Side-chain swaps in a minibinder against a Nannocystis 4VR protein

The target is a 4-vinyl reductase (4VR) domain-containing protein from Nannocystis.

Target sequence: MTQYVPMAPNITVYGQTTSVFIDVLKQFSVLQKAMLDALGVEQFDPHSWYPQELILRAYQKVDLVLGGRGLERFGRQIPPLVAFPPGIDDAHTVLSMLDATYHLNHSRDGVPMLDLATGEMTEGIGHYAYERVGEREVLMRCDNPYPCRFDMGLIAGFAERFAAGVEMSHEPGGCRAKGGEKCVYRVRW

Starting minibinder sequence: MSEEGRRAFRESLEYYAELLRERGIELDVDALMDESLAEALARIFKADPGSMLFIAALLEAFR

A model of the two together, with the target as the first chain:
């Protein structure tokens, strides 16, 4: 797999998640401008759909300037902004829903990649695959084109909304940042 | 959907409608209760795509 490269043609991404990066970068005007340039806009609209290749280029600019720690920090800032329905009250539930949410955030040929009638996901963007391995332990398998360290921040941030003492580790056996096909994260609490 | 399910679904819609009202977005819960689940979720997504985790959770809970 090649990081920052779309896995399928004609994928668009809802801008809301990327808008978090744009807002946090207001005090770093040069980096913010680099992201807006990569997106091809003077102003970012969080309610628009953008070509996935442009969104991935914007993430790549953050990686080049701030590195993996910067990506992880930004990923961790998204979960506090998310409204949860009354039935989500534990880390297993929220982590099990990331893949569906990820697919709903993407469209192929203008059609959302989660079918709201059937719950089926359209292939072409990889996954945030959840596996329960214990009462307080999950494996997350990520084979999507987004950065490994951003996903670490995102997953940790969601688990931390509902659990104390969250510990994460990247499992051996490959990493998307090093040319692997996927990352596997162990989440314990 | 069972009567218990419809009641729970309505409660979830009322909760979400209040959150959206604070942002100037109006959801008609009574109208949504007259739709199929898929149609209701599509209208919610059209009104506020940014709450996609909430929408996915409704799909899982009430399909």
């Amino acid at each position: 797999m090649t990081q920052y490269v779309p896995m399928a043609p004609n994928i668009t991404v809802y801008g809301q998640t990327t808008s978090v990066f744009i807002d946090v970068l207001k005090q770093f005007s040069v980096l913010q401008k680099a992201m807006l340039d990569a997106l091809g806009v003077e102003q970012f609209d969080p309610h628009s759909w953008y070509p996935q290749e442009l969104i991935l280029r914007a993430y790549q600019k953050v990686d080049l300037v701030l590195g993996g720690r910067g990506l992880e920090r930004f990923g961790r800032q998204i979960p506090p902004l998310v409204a949860f329905p009354p039935g989500i009250d534990d880390a297993h539930t929220v982590l099990s829903m990331l893949d569906a949410t990820y697919h709903l955030n993407h469209s192929r040929d203008g059609v959302p990649m989660l079918d709201l009638a059937t719950g089926e996901m359209t292939e072409g963007i990889g996954h945030y695959a959840y596996e329960r391995v214990g009462e307080r332990e999950v494996l997350m398998r990520c084979d999507n084109p987004y950065p490994c360290r951003f996903d670490m921040g995102l997953i940790a941030g969601f688990a931390e909304r509902f659990a104390a003492g969250v510990e994460m580790s990247h499992e051996p056996g490959g990493c998307r940042a090093k040319g692997g096909e996927k990352c596997v994260y162990r989440v314990r609490w | 959907m069972s009567e218990e399910g419809r009641r729970a679904f309505r409660e979830s819609l009322e909760y979400y409608a209040e959150l959206l009202r604070e942002r100037g977005i109006e959801l008609d819960v009574d109208a949504l209760m007259d739709e199929s689940l898929a149609e209701a979720l599509a209208r919610i997504f059209k009104a506020d795509p940014g709450s996609m985790l909430f929408i996915a959770a409704l799909l899982e809970a009430f399909r």

All structures and binding effects described here are computed, not measured.

The first variant swaps P to V at position 49 and E to A at position 60, which is predicted to compromise affinity severely. In the starting binder, loop residue P49 rests against target Y14, while E60 in helix 4 only grazes target M97. The variant cannot be placed reliably on the target. Proline may hold the loop in shape, but the swaps are not tested separately. The starting sequence remains the working design.

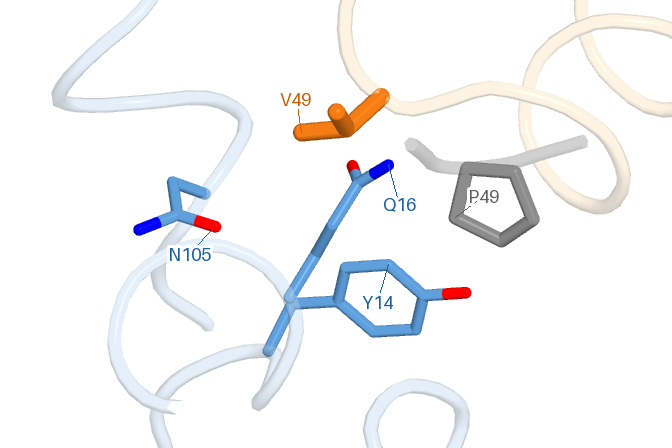
P to V at position 49, overlaid on the earlier pose, with the old side chain gray, the new one orange, and target Y14, Q16 and N105 blue. Each close-up shows one of several predicted models, with close polar atoms joined by dashes; some don't hold up in repeat predictions, and the text doesn't count them.

Following swaps of F to Y at position 54 and A to G at position 57, predicted binding is reduced. Both sit in helix 4, where F54 contacts target F84 and P85, and A57 fits against target P85, I88 and M97. No dependable pose emerges. Glycine removes a packing methyl group and tends to loosen helices, although the added tyrosine hydroxyl could also be responsible.

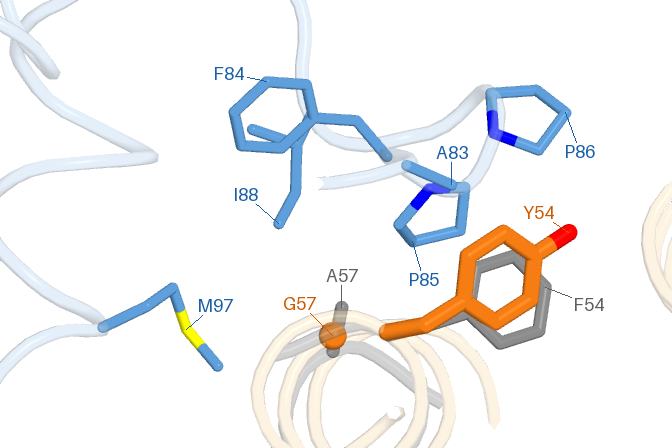
F to Y at position 54 and A to G at position 57, with target F84, P85, I88 and M97.

With L to F at position 53 and A to V at position 56, the binder outperforms the working design in predicted binding. In helix 4, F53 keeps the leucine's contacts with target V82, F84, M97, T101 and F158 and also reaches L98. V56 packs against target M97, A100 and T101, which alanine only brushes, and binder I55 gains target L116. The larger side chains probably fill this mostly nonpolar surface better. Both swaps are carried forward.

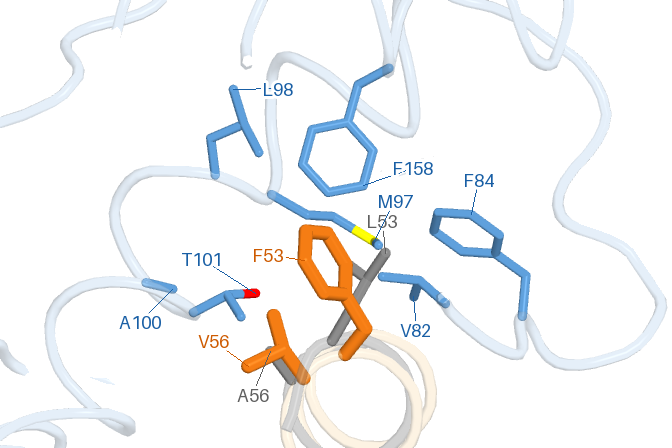
L to F at position 53 and A to V at position 56, with target F84, M97, L98, A100 and T101.

Introducing F to R at position 45 and F to L at position 53 sharply lowers computed affinity. In helix 3, R45 retains the phenylalanine's contacts with target W49, L104 and P112 and hydrogen-bonds to the L104 backbone. L53 gives up target L98 and F158. A charge among nonpolar residues and thinner packing at position 53 may both contribute.

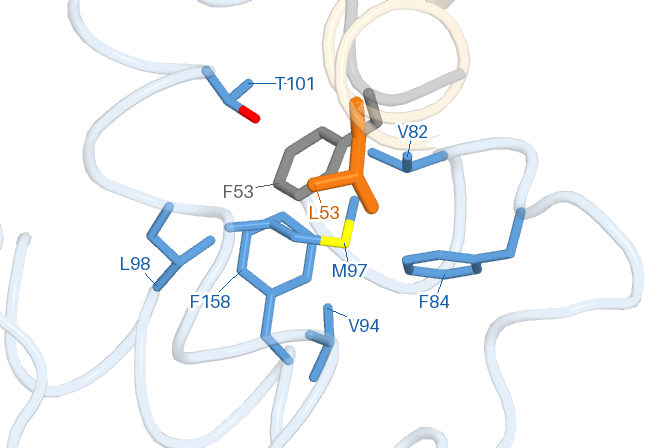
F to L at position 53, with target V82, F84, L98 and F158.

In the presence of A to P at position 42 and F to I at position 54, modelled binding appears greatly diminished. A42 in helix 3 lightly touches target L116, and F54 lies against target P85. The variant has no reliable pose, so its contacts offer no explanation. Proline could disrupt helix 3, and isoleucine may cover P85 less well than a flat ring.

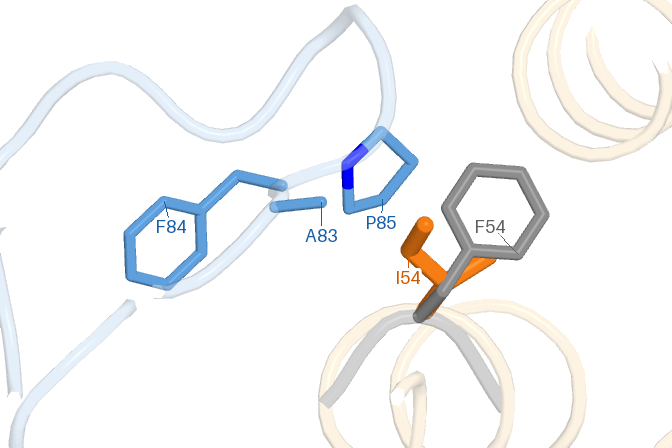
F to I at position 54, with target A83, F84 and P85.

When R to V at position 23 and R to F at position 63 enter the binder, predicted affinity falls steeply. R23 in helix 1 only skims target H47, whereas the terminal R63 hydrogen-bonds to the backbone of target T118. Neither replacement keeps a stable contact, and the binder shifts, losing packing at its Y15, P49 and I55. The missing hydrogen bond is one plausible cause.

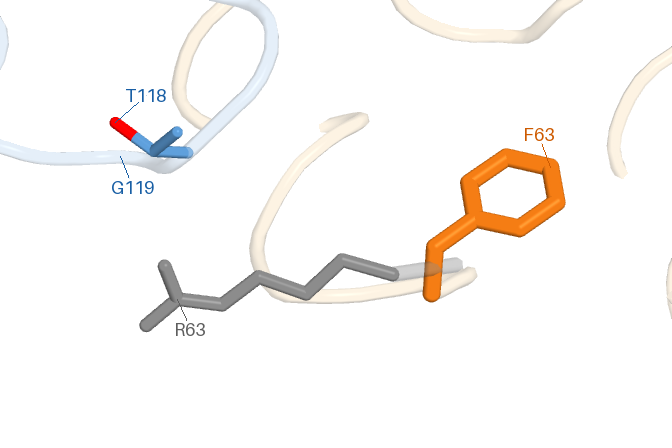
R to F at position 63, with target T118 and G119.

The swap of M to E at position 52 compromises predicted affinity. M52 in helix 4 lies against target Y14, T101, L104 and N105. Glutamate keeps T101 and hydrogen-bonds to N105 but loses Y14 and L104. The new bond apparently does not repay the lost packing and the cost of partly burying a charge.

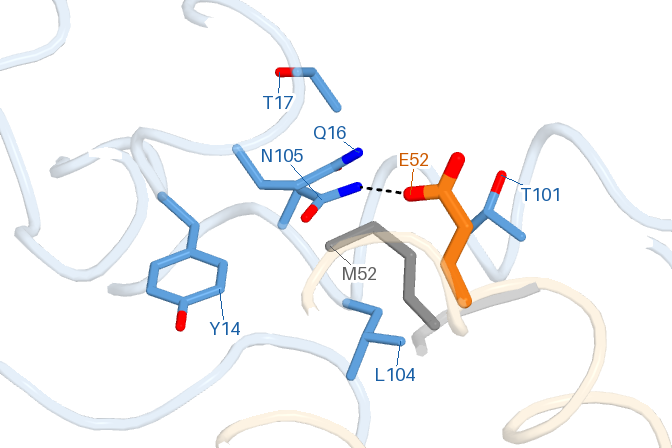
M to E at position 52, with target Y14, T101, L104 and N105.

Following D to E at position 48, computed binding is reduced. This loop residue trades a marginal contact with target Y14 for one with Q16. Binder P49 also loses target W49, and binder Y15 loses target P85. Since the charge is unchanged, the longer side chain may disturb the loop's geometry.

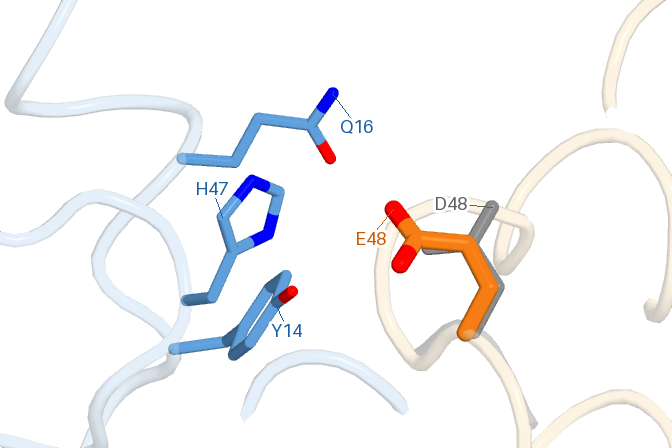
D to E at position 48, with target Y14, Q16 and H47.

With A to R at position 61, the binder is predicted to outperform the working design. A61, near the end of helix 4, makes no lasting contact, whereas arginine hydrogen-bonds to the backbone of target P86. Binder F45 also gains target L116, and binder L58 gains target P85. The long side chain probably tethers the helix to this target loop. The swap is carried forward.

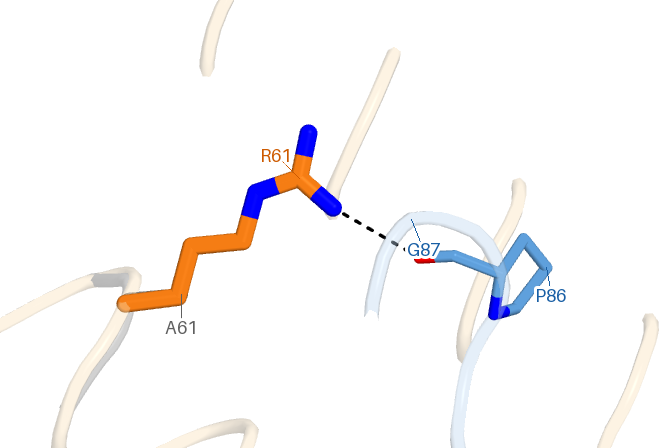
A to R at position 61, with target P86 and G87.

Introducing L to K at position 19 and E to H at position 60 raises modelled affinity. Position 19 in helix 1 only grazes target A83 with either residue. H60 packs against target T93 and M97, where glutamate has no persistent contact, although binder F53 loses target L98 and binder F54 loses target F84. The histidine's packing may explain the gain, but neither swap is tested alone. Both join the working design.

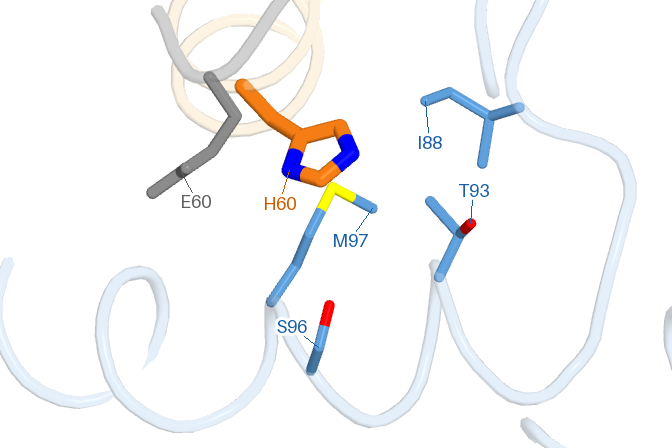
E to H at position 60, with target T93 and M97.

In the presence of A to R at position 57 and R to K at position 61, predicted binding appears diminished. R57 keeps target P85 and hydrogen-bonds to the G87 backbone but gives up the alanine's contacts with I88 and M97. K61 loses the bond to target P86. Arginine may be too large for the first site, and lysine too short for the second.

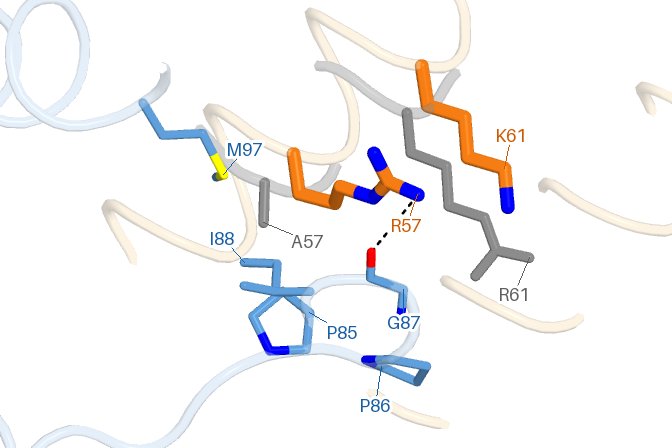
A to R at position 57 and R to K at position 61, with target P85, P86, G87, I88 and M97.

When the binder takes V to D at position 56 and L to A at position 59, computed affinity falls sharply. D56 hydrogen-bonds to target T101 in place of the valine's packing against M97, A100 and T101. In helix 4, A59 loses the leucine's light contacts with target L114, L116 and G119, and binder R63 releases target T118. Burying a carboxylate is probably costly, though the shorter side chain at 59 may contribute.

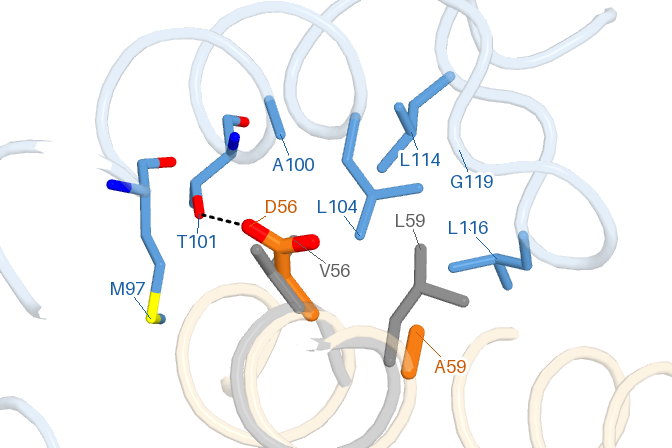
V to D at position 56 and L to A at position 59, with target M97, T101, L114 and L116.

The swap of A to K at position 57 severely compromises predicted affinity. Lysine contacts target P85, G87 and I88 and hydrogen-bonds to the P86 backbone but loses M97. Binder H60 also loses target T93 and M97, and binder M52 loses target Y14. A long side chain here seems to disturb how helix 4 is seated.

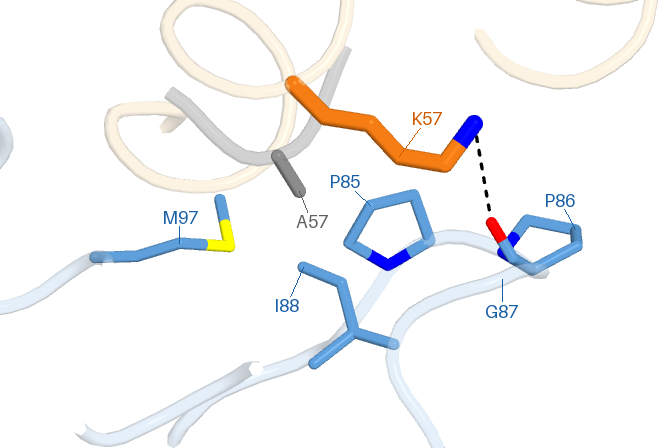
A to K at position 57, with target P85, P86, I88 and M97.

Following R to V at position 61, modelled binding is reduced. Valine rests against target I88, but its side chain cannot hydrogen-bond to the P86 backbone. That bond appears to be worth more here than a small nonpolar contact.

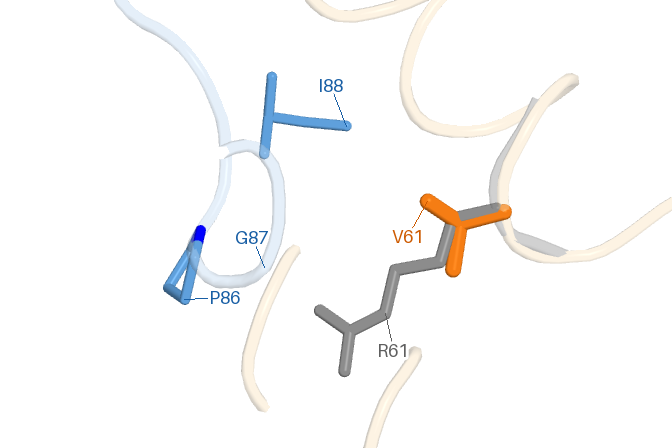
R to V at position 61, with target P86, G87 and I88.

With S to P at position 12 and R to Y at position 63, the binder falls far below the working design in predicted binding. S12 in helix 1 brushes target P85 and P86, and proline loses both. Y63 replaces the bond to the target T118 backbone with bonds to the L116 and A117 backbone, and lies against A117 and T118. Binder H60 loses target T93. These contacts do not readily explain so large a drop, which may reflect proline distorting helix 1.

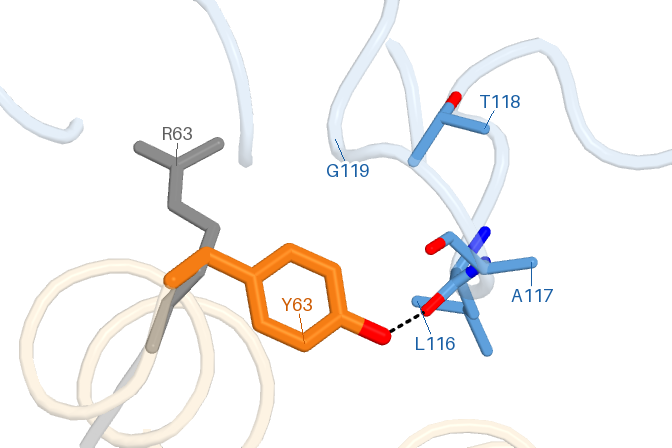
R to Y at position 63, with target L116, A117 and T118.

Introducing M to D at position 52 and F to L at position 53 greatly lowers computed affinity. Like glutamate, D52 keeps target T101 and hydrogen-bonds to N105 while losing Y14 and L104. L53 exchanges target T101 for M97, and binder F45 comes away from target W49, P112 and L116. The acid and the smaller side chain may together unsettle the nonpolar core.

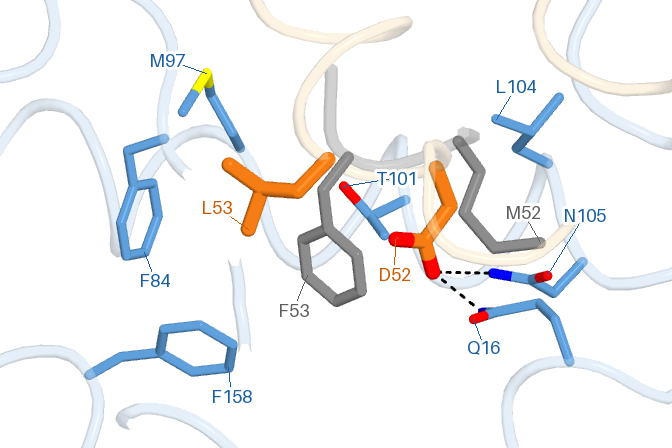
M to D at position 52 and F to L at position 53, with target F84, T101, L104 and N105.

In the presence of S to L at position 12 and F to I at position 45, predicted binding appears much diminished. S12 sits at the edge of the interface, whereas F45 packs against target W49, L104, P112 and L116. No trustworthy pose is found. Isoleucine may be unable to span the patch that the ring covers, but an effect of L12 cannot be excluded.

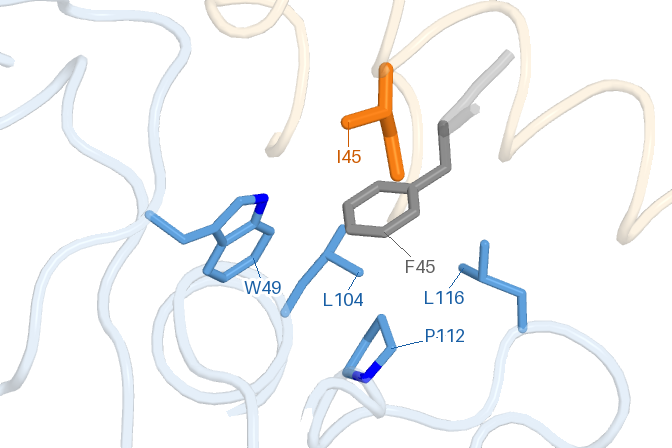
F to I at position 45, with target W49, L104, P112 and L116.

The best design overall carries L to K at position 19, L to F at 53, A to V at 56, E to H at 60 and A to R at 61. It is predicted to bind far better than the starting sequence, and its interface is modelled with confidence.

Final minibinder sequence: MSEEGRRAFRESLEYYAEKLRERGIELDVDALMDESLAEALARIFKADPGSMFFIVALLHRFR

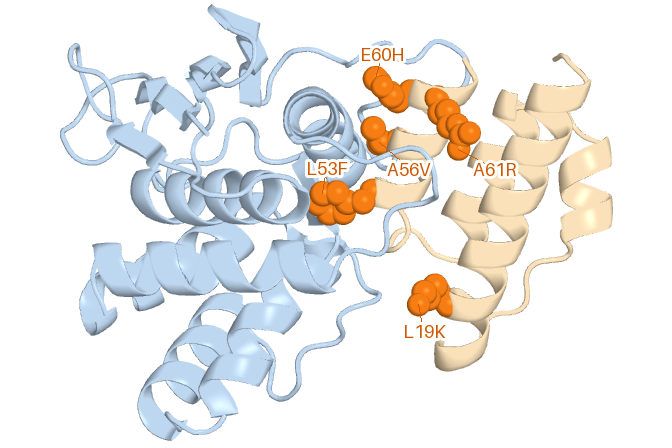
The final complex, with the target pale blue, the binder pale orange, and side chains that differ from the start as orange spheres.

Against this target, the predictions favor a largely nonpolar face on binder helix 4, supported by an aromatic F45 in helix 3. That face has a flexible methionine at 52, phenylalanines at 53 and 54, a compact valine at 56, and a small alanine at 57 against target P85, I88 and M97. Toward the binder's end, they favor histidine at 60 against target T93 and M97, and arginines at 61 and 63 that reach the target backbone at P86 and T118.

Single swaps argue against glutamate at 48 or 52, lysine at 57 and valine at 61. Paired swaps suggest, less certainly, keeping P49 and avoiding a charge at 45 or 56, glycine at 57, and proline within helices 1 and 3. In these predictions, a new hydrogen bond helps at the rim when the core stays intact, but variants that gain one at the expense of core packing fare worse.